# Designing a nanobody against Csm2

The target is the CRISPR system Cms protein Csm2 from Megasphaera, possibly a single domain of it.

Target sequence: MKDIAREAESVILQLKAENRGKWRLQTNQLRKFLTAVNSLTNHVNVYKAKHPQATELPEELVGEVQFLKVKAAYQAGRFPDVRKFMDACKMEKSITEIGTSIEKYEEFSRYMEALVAYHKYHEGDN

Starting nanobody, numbered sequentially along the chain: QVQLQESGGGLVQPGGSLRLSCAASGSDFIILASGWYRQVPGKERELVATITRYGLTNFADSARGRFTISRGNAKNTVYLQMNNLKPEDTAVYYCWSYFRSGGLSDTWGQGTQVTVSS

Every structure and binding outcome here comes from computation, not measurement.

## The CDR loops against the target's helices

What does Y98W+L104I do to the starting design?

Predicted binding is greatly reduced, and the model cannot place the nanobody with confidence. Tyr98 in CDR3 lies against the target's Leu13, Lys16 and His122 and hydrogen-bonds to His122, while Leu104 only grazes target Tyr121 and His122. Tryptophan's larger ring may not fit, though either swap could be responsible.

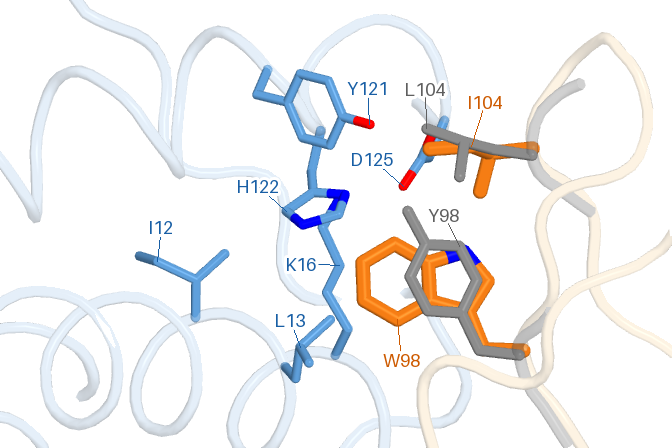
Y98W+L104I near the target's Leu13, Lys16, Tyr121 and His122, with old side chains gray, new ones orange and target residues blue. Each close-up shows one of several predicted models, with close polar atoms joined by dashes; only those that persist from model to model count as bonds in the text.

How does T52M+L56S fare?

It is far less likely to bind, by the model, with no reliable pose. In the parent, the best design so far, CDR2's Thr52 hydrogen-bonds to target Ser10 and rests against Ser10, Leu13 and Gln14. Leu56 also covers Ser10. Long, flexible methionine may fit poorly, and serine offers less surface than leucine.

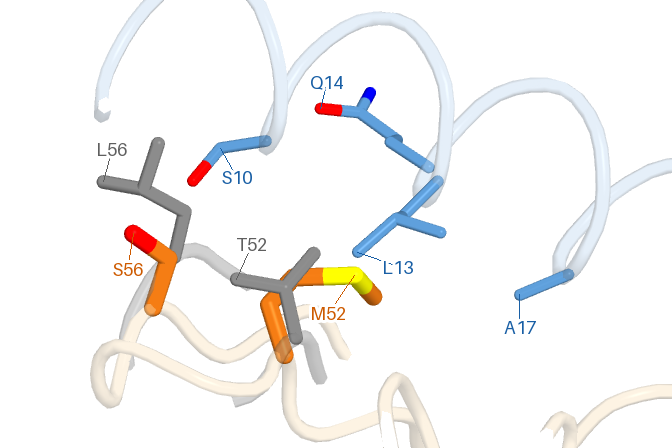
T52M+L56S beside the target's Ser10, Leu13 and Gln14.

What happens with Y54V+N58D, also in CDR2?

The modelled interface deteriorates sharply, leaving no dependable pose. Tyr54 spans the target's Arg6, Glu9 and Ser10 and hydrogen-bonds to Glu9, which valine's side chain cannot do. Asn58 touches target Gln14 and hydrogen-bonds to Glu18, a fellow acid that aspartate would probably repel.

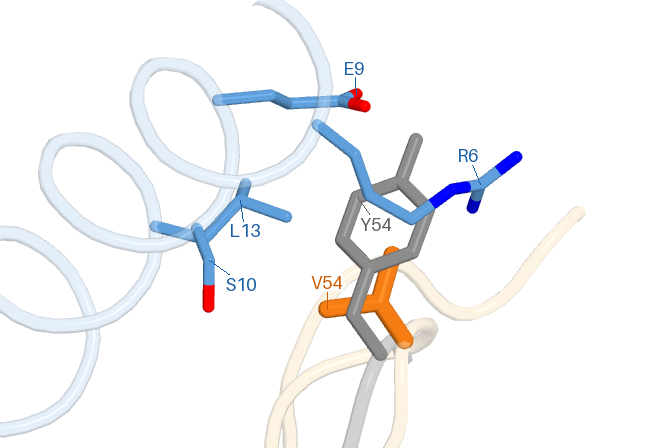
Y54V with the target's Arg6, Glu9 and Ser10.

And L32I+Y98F?

This is a much poorer predicted binder, with no trustworthy placement. Leu32 in CDR1 touches target Leu13, and isoleucine branches differently. Phenylalanine keeps Tyr98's ring but lacks the hydroxyl for bonding to target His122. That loss is a plausible cause, but this step does not isolate it.

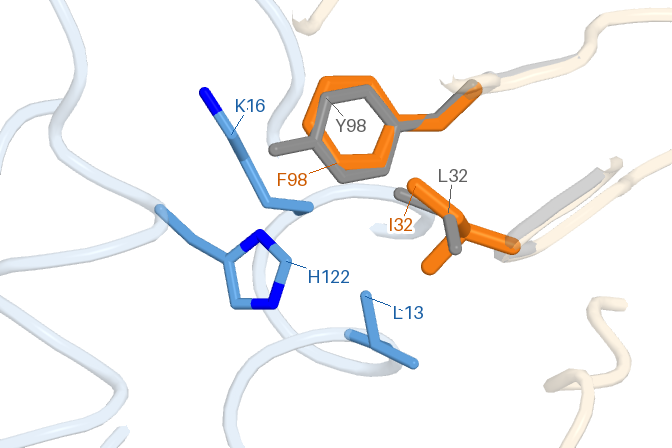
L32I+Y98F laid onto the parent's pose, near the target's Leu13, Lys16 and His122.

## CDR2 and the far end of CDR3

What follows from T52R+D106V?

Predicted binding falls steeply, and the pose becomes uncertain. Arginine puts a long, charged chain where compact Thr52 meets the target's uncharged Ser10, Leu13 and Gln14. Asp106 in CDR3 only brushes target Arg20, so crowding at position 52 seems the likelier explanation.

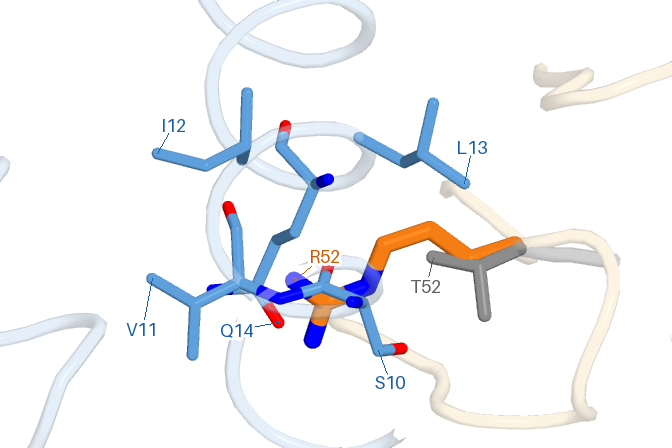
T52R laid onto the parent's pose, beside the target's Ser10, Leu13 and Gln14.

How does the model judge T50H+D106E?

It finds the variant far less likely to bind and settles on no pose. Thr50 in CDR2 sits against the target's Ala17 and Glu18, where a histidine ring may lack room. D106E keeps the negative charge at the fringe near target Arg20 and looks the milder swap.

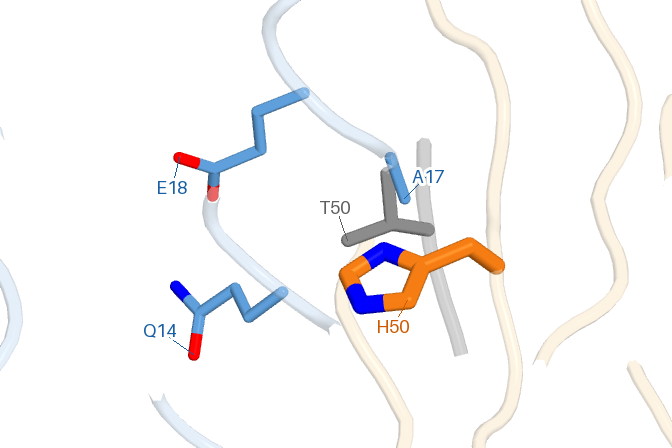
T50H facing the target's Gln14, Ala17 and Glu18.

What comes of T50Y+N58T?

The modelled interface deteriorates badly, again without a credible pose. Tyrosine brings a still larger ring to the spot against target Ala17 and Glu18. Threonine is shorter than Asn58 and may not reach that residue's hydrogen-bond partner, target Glu18.

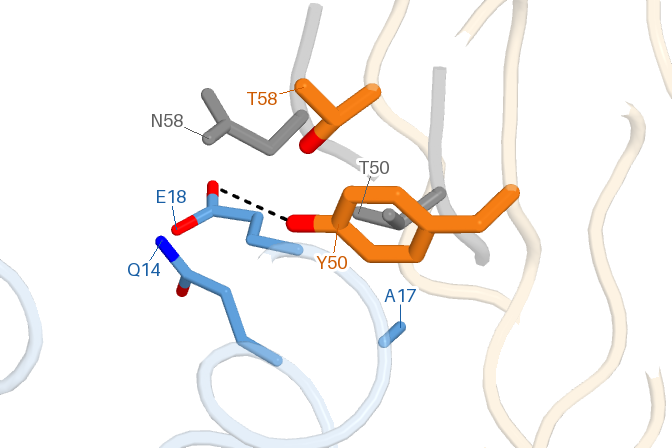
T50Y+N58T with the target's Gln14, Ala17 and Glu18.

What is the effect of Y54W+N58Y?

Predicted binding is essentially unchanged, and the parent stays. Trp54 reproduces tyrosine's contacts with target Arg6, Glu9 and Ser10, including the hydrogen bond to Glu9. Tyr58 lies against target Gln14 and Glu18 but loses the bond to Glu18, while the binder's Leu104 settles against target Tyr121. Both swapped positions apparently have room for large rings.

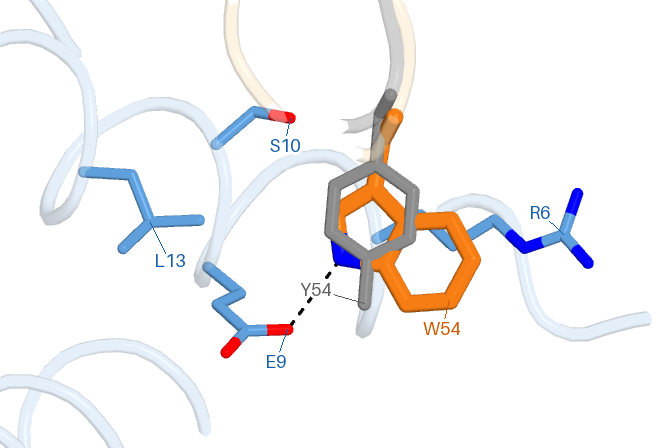
Y54W beside the target's Arg6, Glu9 and Ser10.

Where does T52I+S105G lead?

The modelled interface improves, and this variant becomes the parent. Ile52 gives up the hydrogen bond to target Ser10 but still rests on Ser10, Leu13 and Gln14. It branches like threonine and is more hydrophobic, which may suit Leu13. Position 105 has no steady contact before or after, though glycine could relax CDR3.

Elsewhere, the binder's Tyr37 and Arg45 gain hydrogen bonds with target Arg20, and Arg53 forms a salt bridge with target Glu9. The binder's Leu32 lets go of target Leu13, and its Tyr54 and Leu56 stop resting on Ser10. Neither swap can take sole credit.

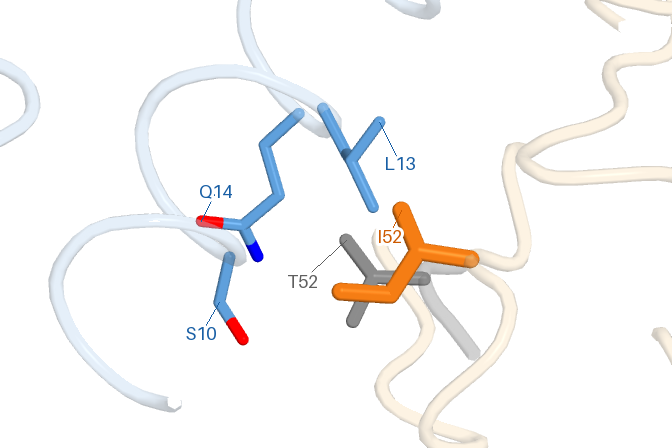
T52I against the target's Ser10, Leu13 and Gln14.

## The aromatic positions

What does Y98K+G105A do to this parent?

Predicted binding is greatly reduced, and the nanobody adopts a different pose. Tyr98's contacts with target Leu13, Lys16 and His122 vanish, and Lys98 instead bonds to the backbone of target Ala54. Losing the ring and bringing a positive charge near Lys16 probably both disfavor the original site. Ala105, like glycine, makes no lasting contact.

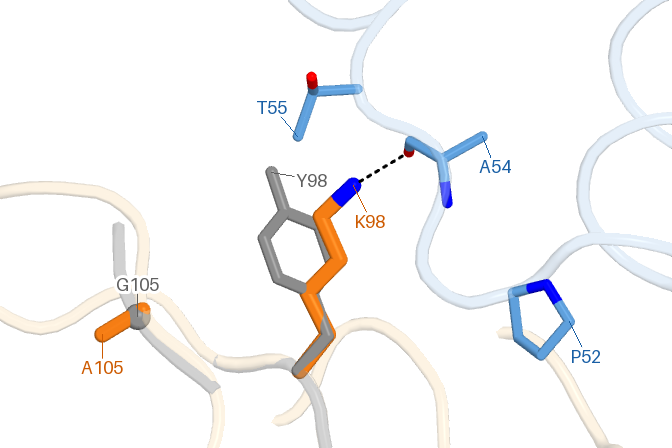
Y98K+G105A with the parent laid onto the new pose, near the target's Pro52, Ala54 and Thr55.

How about S34Y+Y54A?

The result is a poorer predicted binder. Ala54 merely skims target Arg6 and Ser10, whereas Tyr54 lies against Arg6 and Glu9 and hydrogen-bonds to both. In CDR1, Ser34 grazes target Ala17, but Tyr34 finds no steady partner. The binder's Arg45 also loses its bond to target Arg20, and Arg53 its hold on target Glu9 and Leu13. The missing ring at 54 is the more direct explanation.

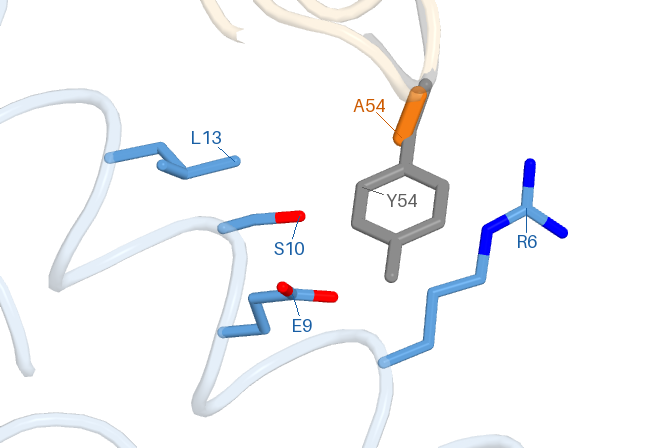
Y54A with the target's Arg6, Glu9 and Ser10.

What changes with F99Y+L104F in CDR3?

Predicted binding is improved, and both swaps are carried forward. The parent's Leu104 rests on target His122, while Phe104 covers both Tyr121 and His122, plausibly because a flat ring suits these aromatic neighbors. Position 99 has no steady target contact with either residue, so any contribution is probably indirect. The binder's Tyr54 loses its backbone bond to target Arg6.

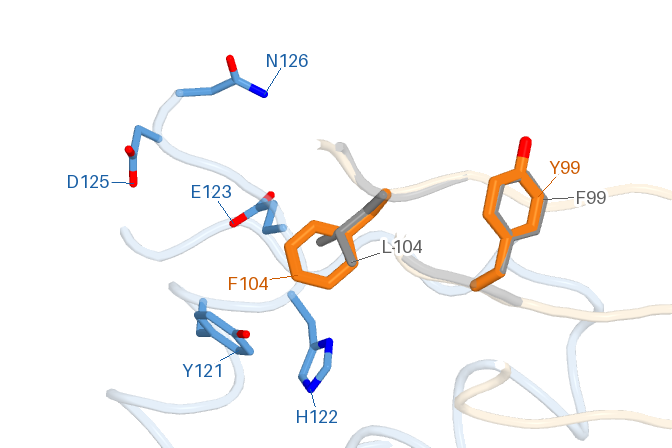
F99Y+L104F near the target's Tyr121 and His122.

How does R53S+Y98R compare?

It is less likely to bind, by the model. Ser53 loses arginine's salt bridge to target Glu9 and scarcely reaches Leu13. Arg98 still touches target Lys16 and bonds to the backbone of His122, but it gives up tyrosine's other contacts with Leu13 and His122 and sets one positive charge beside another. A new contact between the binder's Tyr54 and target Leu13 apparently does not compensate.

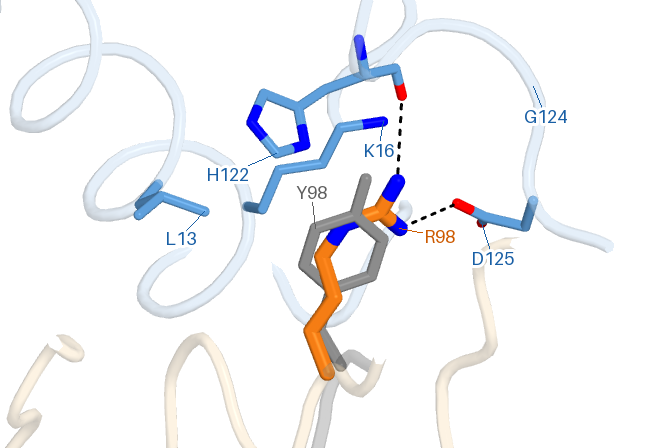
Y98R near the target's Leu13, Lys16 and His122.

What is the outcome of W96Q+Y98F?

The modelled interface deteriorates severely, with no convincing pose. Trp96 in CDR3 spreads across target Lys16, Ala17, Arg20 and Gly21, a surface that smaller, polar glutamine is unlikely to cover. Phe98 again lacks the hydroxyl for target His122. Both variants containing it fare very poorly in the model, but each carries another swap.

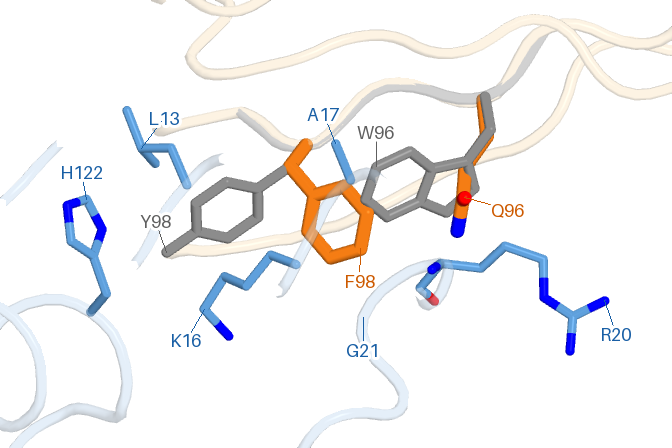
W96Q+Y98F laid onto the parent's pose, with the target's Lys16, Ala17, Arg20 and His122.

And Y54S+F104L?

Predicted binding is reduced. Serine has a hydroxyl but seems too short to replace Tyr54's bond to target Glu9, and it only brushes Arg6 and Ser10. Leu104 makes glancing contact with target Tyr121, His122, Gly124 and Asp125, where phenylalanine sits firmly on the first two. Each swap removes a ring, and both may contribute.

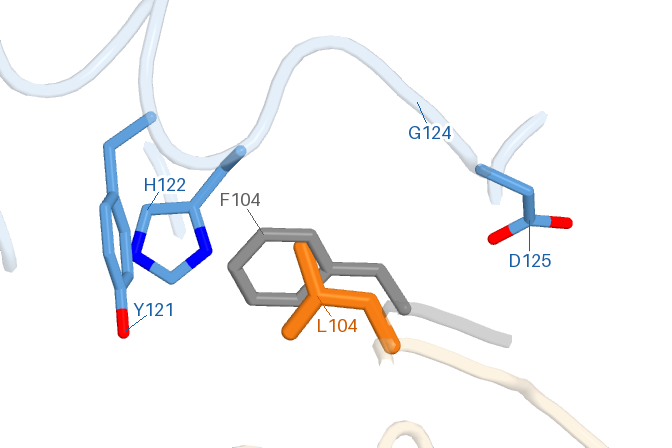
F104L beside the target's Tyr121, His122, Gly124 and Asp125.

## Around the target's Leu13 and Ala17

What does T50L+I52W bring?

It gives a far poorer predicted binder that the model cannot place reliably. In this parent, Thr50 hydrogen-bonds to target Gln14 and touches Ala17 and Glu18, while Ile52 fits against Ser10, Leu13 and Gln14. Leucine removes the hydroxyl and both swaps add bulk, which may push CDR2 off the helix.

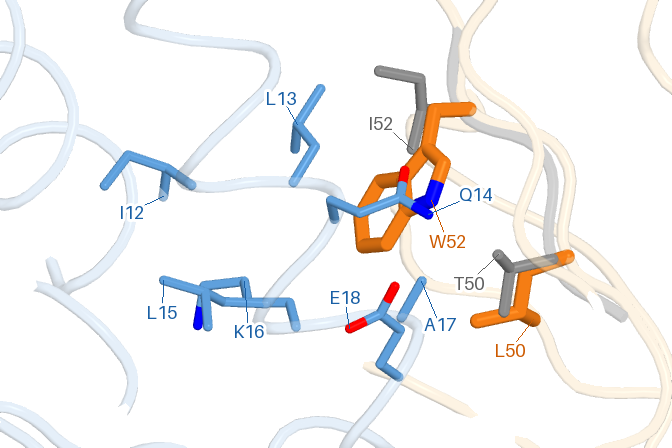
T50L+I52W laid onto the parent's pose, along the target's Leu13, Gln14, Ala17 and Glu18.

How does S34T+D106G turn out?

The modelled interface improves, making this the new parent. Thr34 only grazes target Ala17, as serine does, and Gly106 drops aspartate's faint contact with target Arg20. The binder's Ala33 now rests on target Leu13. The swapped residues' own contacts do not explain the gain, which may come from a shift in the loops.

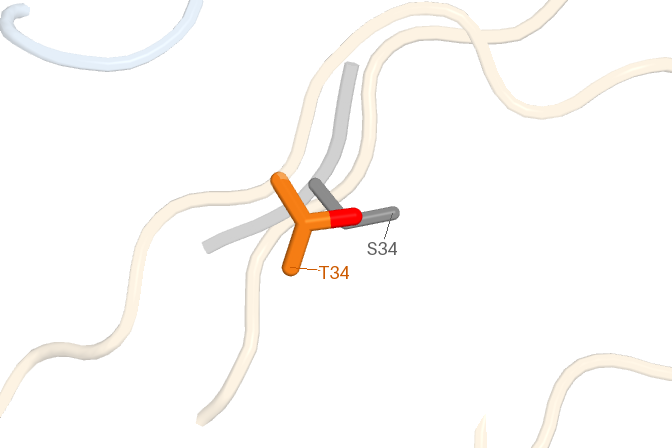
S34T, with no target residue close enough to be drawn.

What happens with A33K+R53G?

Predicted binding is sharply reduced, and no reliable pose emerges. Ala33 and Arg53 both lean on target Leu13 in the parent. Lysine brings length and charge to that hydrophobic contact, while glycine removes a side chain altogether and may loosen CDR2.

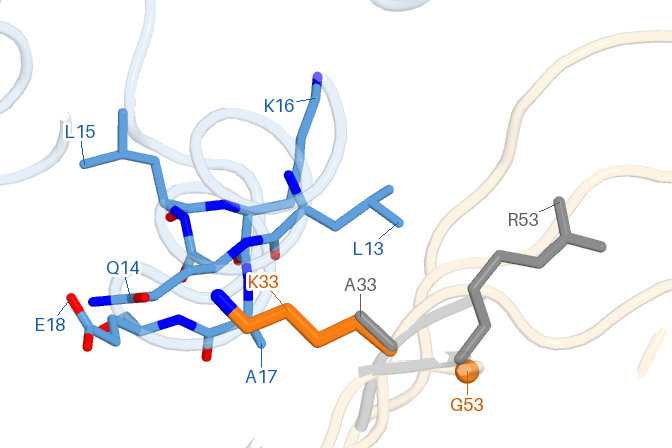
A33K+R53G laid onto the parent's pose, near the target's Leu13, Lys16 and Ala17.

## The whole interface

The best design carries S34T+T52I+F99Y+L104F+S105G+D106G. It is a far better predicted binder than the start, with a confidently modelled interface.

Final sequence: QVQLQESGGGLVQPGGSLRLSCAASGSDFIILATGWYRQVPGKERELVATIIRYGLTNFADSARGRFTISRGNAKNTVYLQMNNLKPEDTAVYYCWSYYRSGGFGGTWGQGTQVTVSS

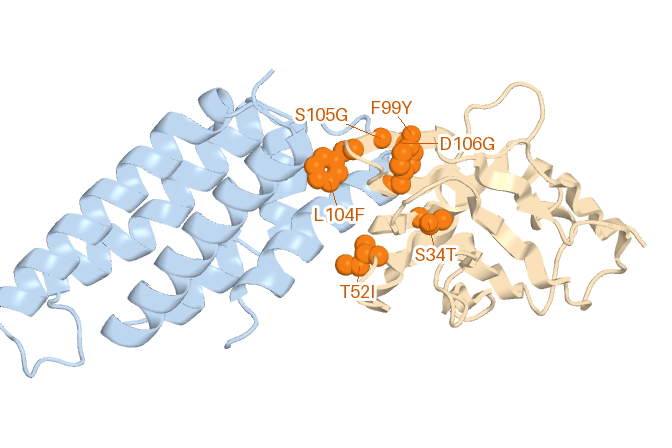
The final complex, with the target pale blue, the binder pale orange and side chains that differ from the start as orange spheres.

The predictions favor a binder that follows the target's helix from Arg6 to Glu18, holds the loop at Arg20 and reaches across to Tyr121 and His122. Because the swaps come in pairs, preferences at single positions are inferences.

Along the helix, the model favors compact binder residues: Thr50 against target Ala17 and Glu18, and Ile52 and Ala33 against target Leu13, which the binder's Arg53 also touches. Position 54 suits a large ring that can donate a hydrogen bond to target Glu9, either tyrosine or tryptophan. Asn58 bonds to target Glu18, though tyrosine appears tolerated there.

In CDR3, the predictions favor Trp96 over target Ala17 and Arg20, Tyr98 between target Leu13, Lys16 and His122, and Phe104 on target Tyr121 and His122, with the binder's Arg100 bonding to Tyr121. The framework's Tyr37, Leu47 and Trp108, never varied, hold the target's Ala17 to Arg20 stretch.

The predictions argue against extra bulk at binder positions 33 and 50, long or very large side chains at 52, small ones at 53 and 54, and replacing Trp96 or Tyr98. They also discourage like charges, whether an acid facing target Glu18 or a base beside target Lys16.